Designing a nanobody against a bacterial nucleotidyltransferase family protein

The starting design was a nanobody (VHH) modelled against a mostly helical patch of a nucleotidyltransferase family protein from an Armatimonadota bacterium. All structures and binding effects described here were predicted by computer, and none was measured in a laboratory.

Target sequence: MNAVIRTFRELQAQGVIRAFALGGASALVFYTEPVLTYDLDFFIILDAPPDKPVSLQPIYEHFTRHGYSISGEQVLVGDAPVQVLVAYNPLVEEAVQNAIELPFNGETVPVLTPEYLLAIALQTNRHKDRERVRLLWQQASLDEAKLVDILTRHELLERWNHLKSQM

Starting nanobody: QVQLQESGGGLVQAGGSLRLSCAASGSTSGIFIMGWYRQAPGKQRELLASITWNGRTYYADSVKDRFTISRDNAKNTVYLQINSLKPEDTAVYYCNSVVRPSPDSYATYWGQGTQVTVSS

The two are predicted to dock like this:
């Protein structure tokens, strides 16, 4: 994992990506009890003009030059697939921009904060995402003012009210 | 219930400044967030700035170098200082409040708005 993080930092230093952060189920390990997952989800913001087509090919080529294999849209790191996900909406982009550096194996990794992990899971609203919301609400140290501000600005406050009424 | 009353709008020349006020009344002890939005004719309402009860602020990128939100908790009032005004800032400006009336829910309230008109 540390070599993957360094490869993303190289891409950022070269201006290929503006920012990156660990998200998804594997990011929950920093805030809650472990959940079963084997995928690593890295969200990125591309450093590209808004009027240009978006391609991940330069990113995959950079990983290939470091000796990693590409399988479909995944980078293989040993047996663990790493997914590279472009921030696909304003909430995810904001989440990556506000990621925090957390200790990992003698270095740091940018990780989505628990408020943004909750908001993204609430937005996606699959069964497993609602389980992640419940876990974050029960176990993570959440800044309620920050959470409610995020949910309000991204039109998720009514969905949050509804889910909370069921817990 | 919370009632919101905006004031301070008006006609101003480009490059000028205004200070908008939003006074909250009613059941104000549950106010969690106060915010400012605007809506130009034919456009959707957009969030400009917000401030939480503990002082955390948010600014939209389009205004973050020109607008400042602040509050006076003793008066239950929030302010929006709007500087370096441009004709494209012409809109009705609305105050909004997010209130936590119970541990399990949040409610939102809107003011009636104040007109800001920027002449070139």
């Amino acid at each position: 994992m540390n070599a993957v993080i360094r490869t993303f930092r190289e891409l950022q230093a070269q201006g290929v990506i503006r920012a990156f952060a660990l998200g998804g189920a594997s990011a929950l390990v920093f805030y809650t009890e472990p959940v079963l997952t084997y995928d690593l989800d890295f969200f990125i913001i591309l450093d590209a003009p808004p009027d240009k087509p978006v391609s991940l090919q330069p990113i995959y080529e950079h990983f290939t030059r470091h000796g990693y294999s590409i399988s479909g849209e995944q980078v293989l790191v040993g047996d663990a697939p790493v997914q590279v996900l472009v921030a696909y909406n304003p909430l995810v982009e904001e989440a990556v921009q506000n990621a925090i550096e957390l200790p990992f194996n003698g270095e740091t990794v940018p990780v989505l904060t628990p408020e943004y992990l909750l908001a993204i899971a609430l937005q996606t609203n699959r069964h497993k995402d609602r389980e992640r919301v419940r876990l974050l609400w029960q176990q993570a140290s959440l800044d309620e003012a920050k959470l409610v501000d995020i949910l309000t600005r991204h039109e998720l406050l009514e969905r949050w009210n509804h889910l909370k009424s069921q817990m | 219930q919370v009632q919101l009353q905006e004031s301070g709008g008006g006609l101003v020349q480009a490059g000028g400044s205004l200070r908008l006020s939003c006074a909250a009344s009613g059941s104000t002890s549950g106010i969690f967030i106060m915010g400012w939005y605007r809506q130009a004719p034919g456009k959707q309402r957009e969030l400009l700035a917000s401030i939480t009860w503990n002082g955390r602020t948010y600014y939209a990128d389009s205004v973050k170098d020109r607008f400042t939100i602040s509050r006076d908790n003793a008066k239950n009032t929030v302010y929006l200082q709007i500087n370096s005004l441009k004709p494209e800032d012409t809109a009705v400006y609305y105050c909004n409040s997010v209130v936590r009336p119970s541990p399990d829910s949040y409610a939102t309230y809107w003011g009636q708005g104040t007109q800001v008109t920027v002449s070139s």

Numbering is sequential along each chain and follows no antibody scheme. In the binder's first recognition loop, CDR1, Phe32 and Ile33 together covered target Glu144, Ala145, Val148 and Asp149. In CDR2, Ser50 hydrogen-bonded to target Asp149, Thr52 rested on Ala145 and Arg56 on Lys146, while Tyr58 joined framework Leu47 against target Arg153.

In CDR3, Val98 touched target Leu157, Arg100 formed a salt bridge with Glu144, and Pro103 had a backbone hydrogen bond with Lys164. Binder Tyr106 lay against target Val148, Leu157 and Trp160, with a hydrogen bond to Glu144 and a backbone one to Asn161. Each round made replacements in the baseline, the best nanobody up to that point.

1. Replacing arginine 56 with lysine and arginine 100 with tyrosine gave a design predicted to bind worse than the start. It could not be placed reliably on the target, so its new contacts were unknown. Tyrosine lacks the charge that paired Arg100 with target Glu144, a loss that may have outweighed any relief from repulsion by nearby target Lys164.

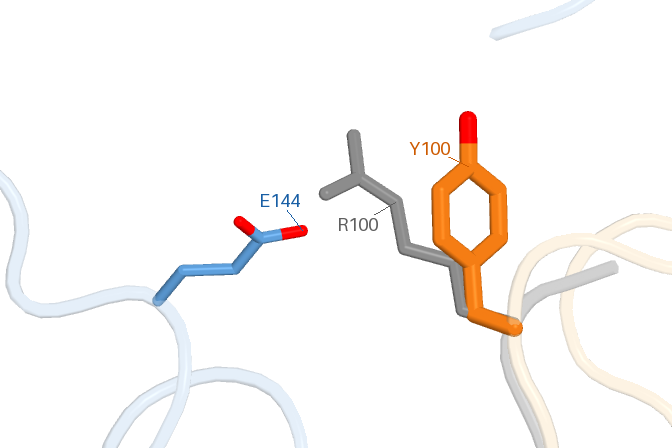
Arginine 100 to tyrosine, with the old side chain in gray, the new one in orange and target Glu144 in blue. Here and below, any dashes link polar atoms that lie close in one sampled model; the text goes by what most predictions agree on, which may be fewer bonds.

2. Isoleucine 33 to phenylalanine, with threonine 108 to lysine, underperformed in silico. No dependable binding arrangement emerged. Ile33 had fitted against target Val148 and Asp149, where a rigid ring may have been too bulky. Thr108 had only grazed target Leu157, though a charge there could also have mattered.

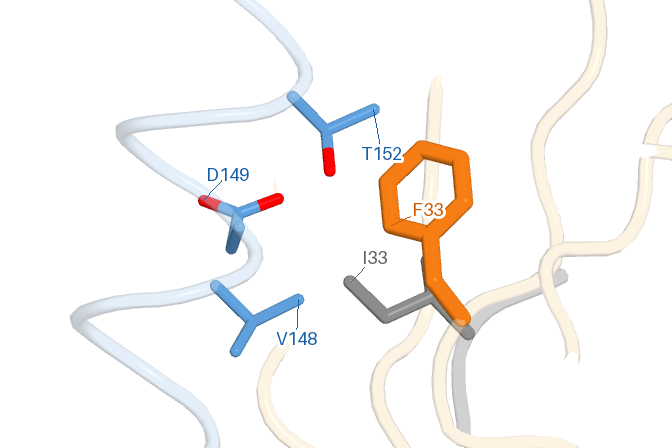
Isoleucine 33 to phenylalanine, beside target Val148, Asp149 and Thr152.

3. Threonine 52 to arginine and tyrosine 106 to proline came out behind in the prediction, leaving the starting design as the baseline. The variant's position was uncertain. Proline could supply neither Tyr106's broad contact with target Val148, Leu157 and Trp160 nor its hydrogen bond to Glu144, and arginine may have crowded target Ala145.

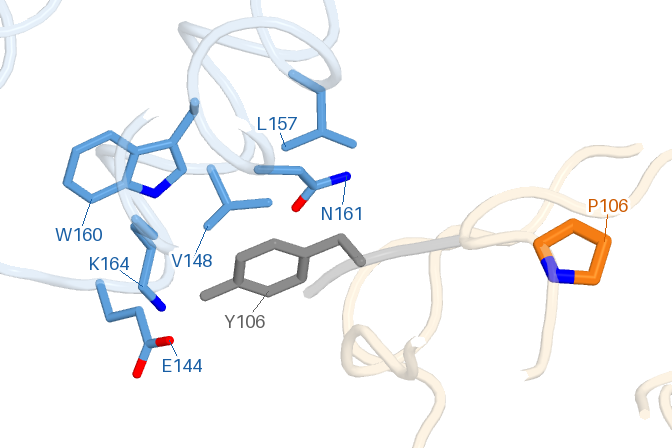
Tyrosine 106 to proline, with target Glu144, Val148, Leu157 and Trp160.

4. Phenylalanine 32 to leucine, paired with arginine 56 to glycine, was predicted to bind far better, and both replacements entered the baseline. Leu32 touched target Val148 alone, where the ring had also reached Glu144 and Ala145. Gly56 gave up the contact with target Lys146, perhaps usefully separating two positive charges. Elsewhere, binder Asn54 gained a hydrogen bond to target Asp143, while Val98 settled against target Val148 and Arg100 against Glu144. The smaller residues may have allowed better seating, but neither could be credited alone.

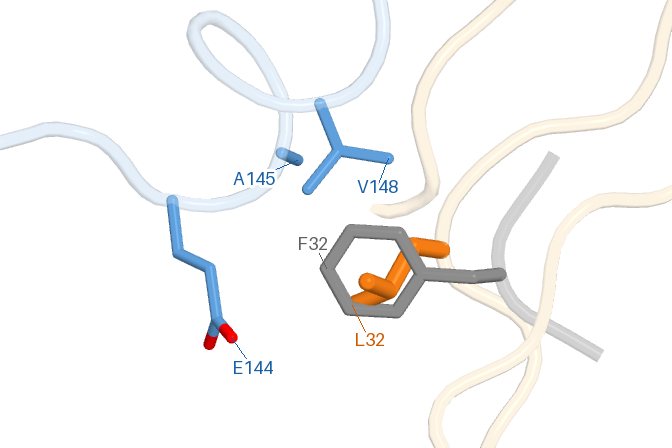
Phenylalanine 32 to leucine, beside target Glu144, Ala145 and Val148.

5. Asparagine 54 to aspartate and aspartate 104 to phenylalanine fell far behind the new baseline in the prediction. The model offered no trustworthy placement. Aspartate would turn Asn54's hydrogen bond with target Asp143 into an encounter between negative charges, a plausible cause. Asp104 had only brushed target Asn161 and Lys164.

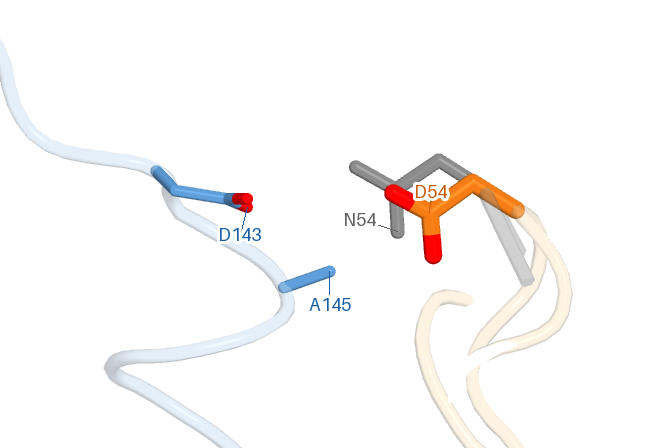
Asparagine 54 to aspartate, near target Asp143 and Ala145.

6. Together, valine 98 to histidine and proline 103 to lysine were expected to hurt binding greatly. The complex was left unresolved. Histidine is larger and more polar than the valine that had met target Val148, and losing proline may have loosened the loop that hydrogen-bonded to target Lys164.

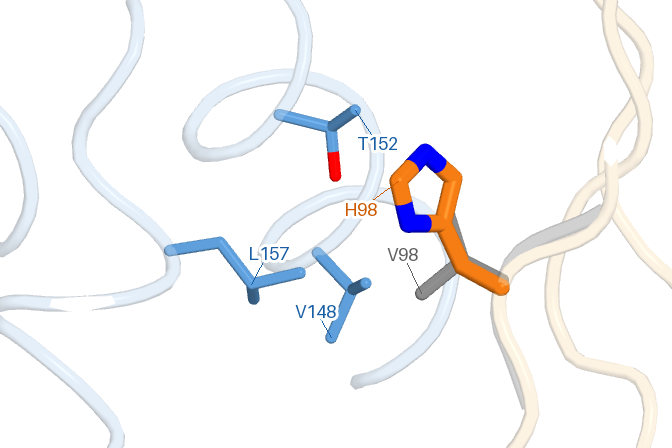
Valine 98 to histidine, with target Val148, Thr152 and Leu157.

7. With threonine 52 to asparagine and asparagine 54 to tyrosine, the design underperformed badly in silico. It found no convincing fit. Thr52 had rested on target Ala145, which asparagine may suit less well, while a bulky tyrosine probably could not reproduce Asn54's bond to target Asp143.

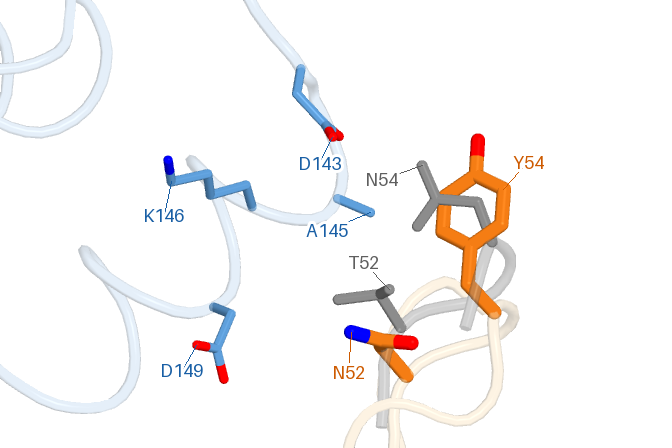
Threonine 52 to asparagine and asparagine 54 to tyrosine, with target Asp143, Ala145, Lys146 and Asp149.

8. Tyrosine 58 to phenylalanine and arginine 100 to leucine made predicted binding far worse. New contacts could not be assigned. Phenylalanine retained the ring that had lain against target Arg153, whereas leucine could form no salt bridge with target Glu144. That made the second replacement the likelier culprit, without clearing the first.

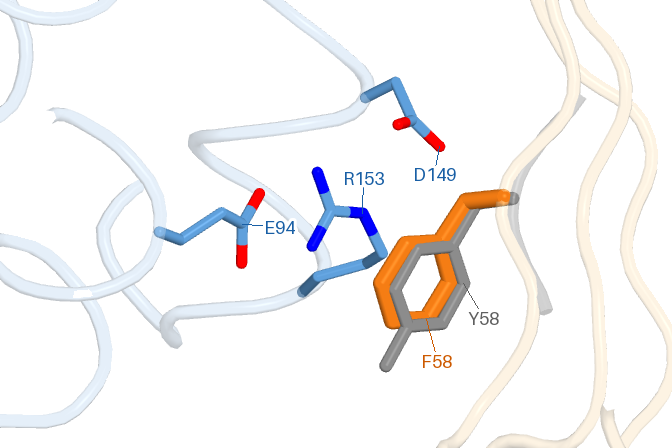
Tyrosine 58 to phenylalanine, near target Glu94, Asp149 and Arg153.

9. This round combined asparagine 54 to lysine with arginine 100 to lysine and came out far behind in the prediction. The binding geometry was uncertain. Charge alone did not explain this, since the old partners, target Asp143 and Glu144, were both acidic. The shapes and hydrogen-bonding patterns of asparagine and arginine may have mattered more.

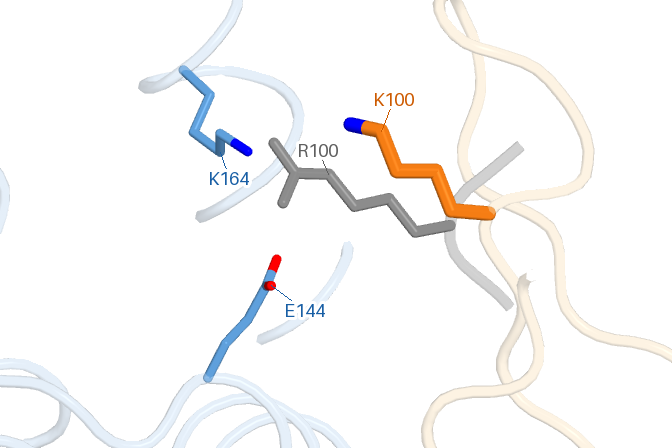
Arginine 100 to lysine, with target Glu144 and Lys164.

10. Tryptophan 53 to phenylalanine, alongside asparagine 54 to lysine, was predicted to bind much worse. No reliable complex resulted. Trp53 had made only glancing contact with target Ala145, so suspicion fell more on losing Asn54's bond to target Asp143, a change shared with the previous round.

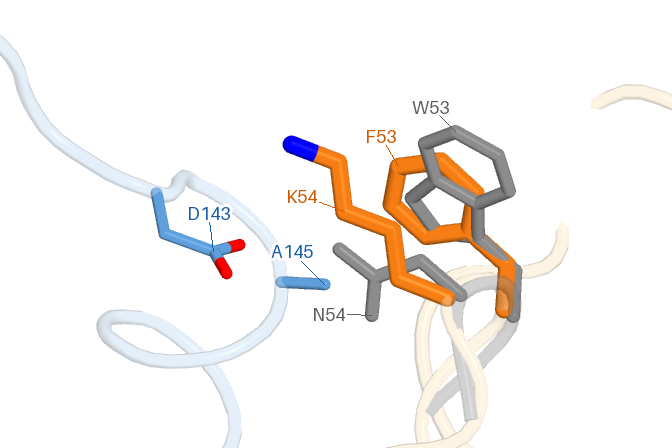
Tryptophan 53 to phenylalanine and asparagine 54 to lysine, near target Asp143 and Ala145.

11. Serine 50 to arginine and tyrosine 106 to lysine underperformed by a wide margin in silico. The nanobody had no well-defined position. Although arginine could complement target Asp149 in charge, it may not have fitted where the small serine had bonded. Lysine was probably a poor substitute for a ring against target Val148, Leu157 and Trp160.

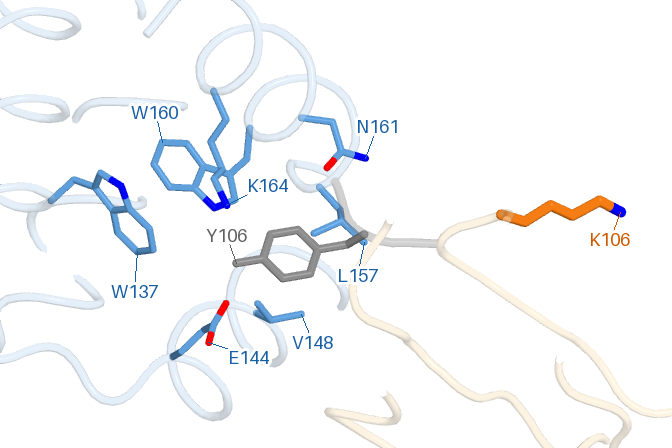
Tyrosine 106 to lysine, with target Glu144, Val148, Leu157 and Trp160.

12. Isoleucine 33 to threonine and serine 105 to arginine strongly outperformed the baseline in silico, and both were carried forward. Thr33 stayed against target Asp149 but lost isoleucine's contact with Val148. Arg105, like the serine, merely skimmed target Asn161. A small polar residue may have suited the edge of Asp149, and added positive charge may have suited this acid-rich patch, but the contacts did not explain so large a gain.

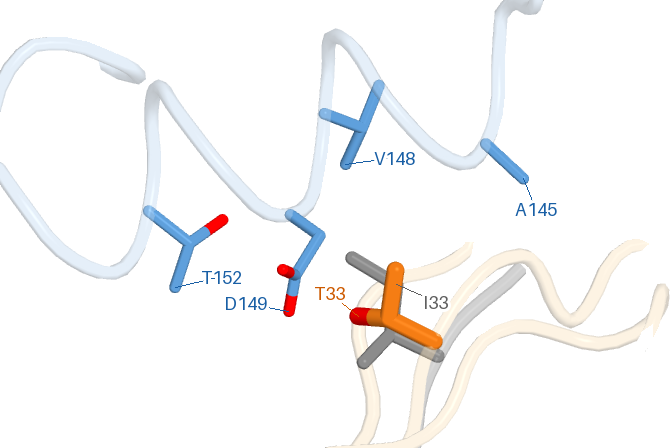
Isoleucine 33 to threonine, beside target Ala145, Val148, Asp149 and Thr152.

13. Arginine 100 to tyrosine, with tyrosine 106 to phenylalanine, was predicted to bind far worse than the updated baseline. Its placement was unreliable. Both original residues had engaged target Glu144, one through its charge and the other presumably through its hydroxyl. Keeping a ring at position 106 apparently could not compensate for removing both groups.

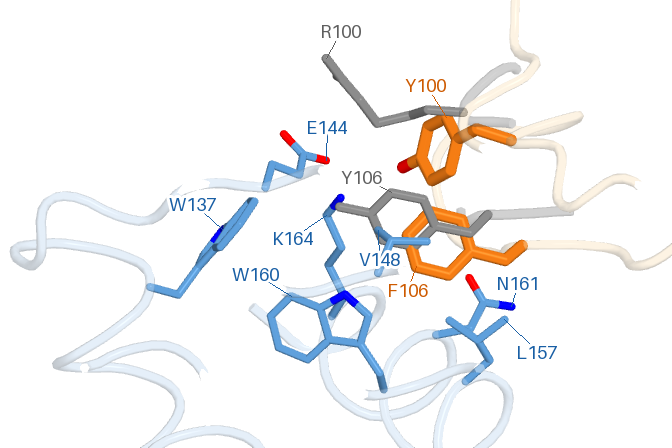
Arginine 100 to tyrosine and tyrosine 106 to phenylalanine, with target Glu144, Val148, Leu157 and Trp160.

14. Serine 50 to aspartate and arginine 100 to valine were expected to hurt binding severely. The modelled nanobody sat differently, with Asp50 just reaching target Pro53 and Val100 resting on target Tyr88. The old bonds to target Asp149 and Glu144 were gone. Repulsion from Asp149 and the missing salt bridge may together have disfavored the original site.

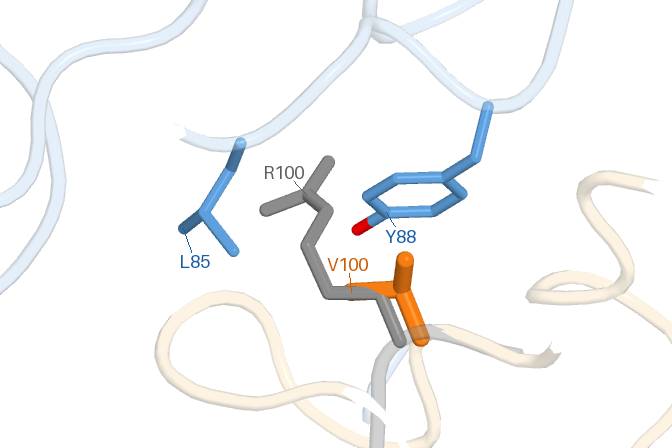
Arginine 100 to valine, with target Leu85 and Tyr88.

15. Arginine 105 to glycine and tyrosine 106 to proline left the design far behind in the prediction. No clear docking arrangement appeared. Arg105 had scarcely met the target, but Tyr106 had spanned target Glu144, Val148, Leu157, Trp160 and Asn161. Besides removing that ring, the glycine and proline pair may have reshaped CDR3.

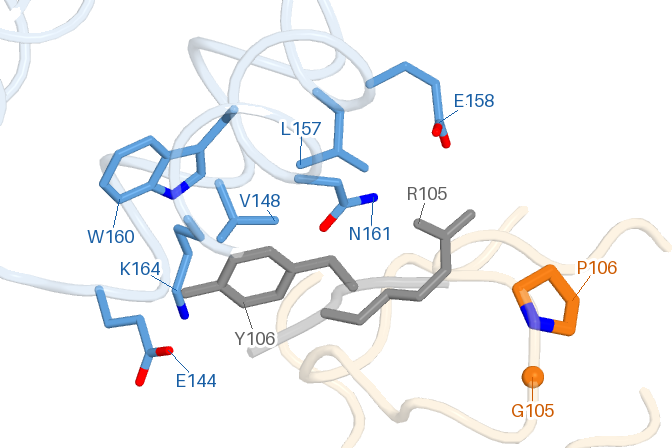
Arginine 105 to glycine and tyrosine 106 to proline, with target Glu144, Leu157, Trp160 and Asn161.

16. After asparagine 54 to lysine and tyrosine 106 to leucine, predicted binding was much poorer. The new interface could not be defined. Leucine is hydrophobic but lacks tyrosine's flat face and its hydroxyl for target Glu144, while lysine again displaced the asparagine that had bonded to target Asp143.

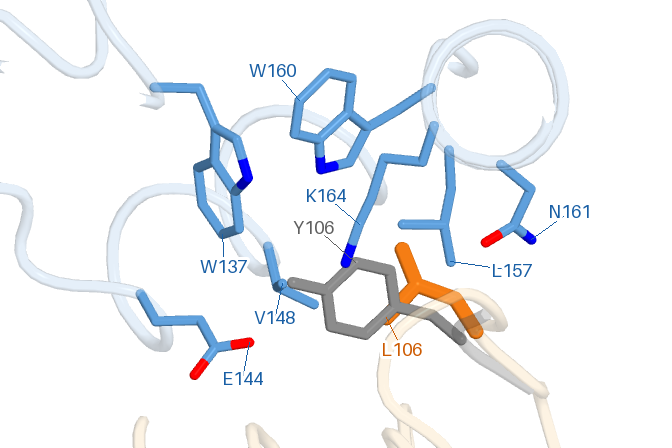
Tyrosine 106 to leucine, with target Glu144, Val148, Leu157 and Trp160.

17. Arginine 105 to serine, with tyrosine 106 to proline, underperformed heavily in silico, and the baseline stood. The model settled on no credible fit. Earlier baselines had accommodated Ser105, which pointed to proline, and the lost ring against target Leu157 and Trp160, as the likelier source of disruption.

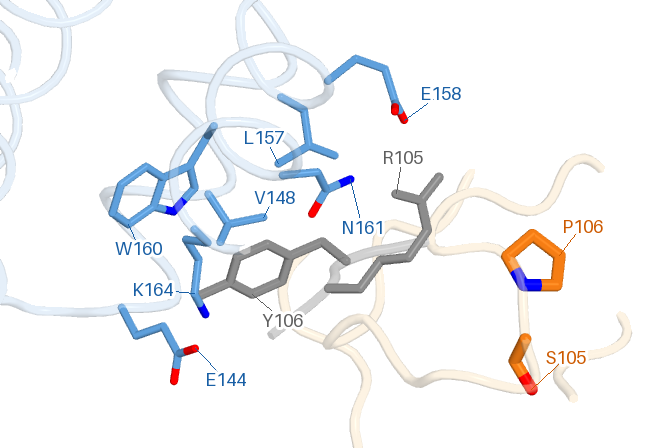
Arginine 105 to serine and tyrosine 106 to proline, with target Glu144, Leu157, Trp160 and Asn161.

The best design came from round 12. It carried phenylalanine 32 to leucine, isoleucine 33 to threonine, arginine 56 to glycine and serine 105 to arginine. Its interface was modelled with confidence, and it was predicted to bind far better than the start.

Final nanobody: QVQLQESGGGLVQAGGSLRLSCAASGSTSGILTMGWYRQAPGKQRELLASITWNGGTYYADSVKDRFTISRDNAKNTVYLQINSLKPEDTAVYYCNSVVRPSPDRYATYWGQGTQVTVSS

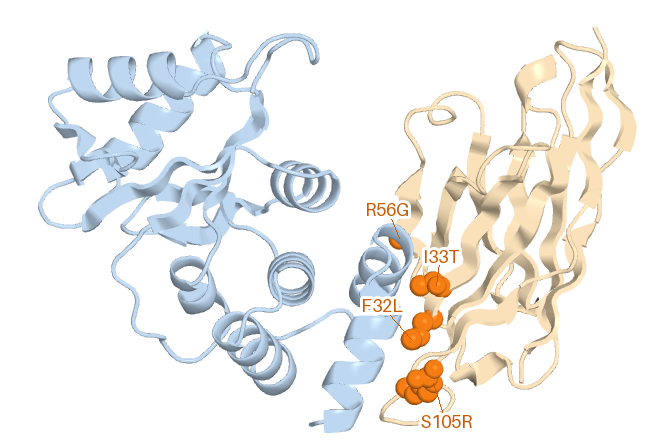
The whole final complex, with the target in pale blue, the binder in pale orange and side chains that differ from the start as orange spheres.

The predictions favored a binder that covered the target's hydrophobic Val148, Leu157 and Trp160 while giving the neighboring acids well-shaped partners. Binder Tyr106 did both with its ring and hydroxyl, supported by compact, nonpolar Val98. Arginine at position 100 paired with target Glu144, asparagine at 54 with Asp143, and a small serine at 50 with Asp149. Binder Thr52 against target Ala145, Leu47 and Tyr58 against Arg153, and Pro103 at Lys164 completed the interface.

Smaller residues at binder positions 32, 33 and 56, along with arginine at 105, were also favored, although replacements always came in pairs and their individual worth remained an inference. The predictions argued against replacing Asn54, Arg100 or Tyr106, even with similar residues, against adding bulk at positions 33, 50, 52 or 98, and against placing negative charge opposite target Asp143 or Asp149.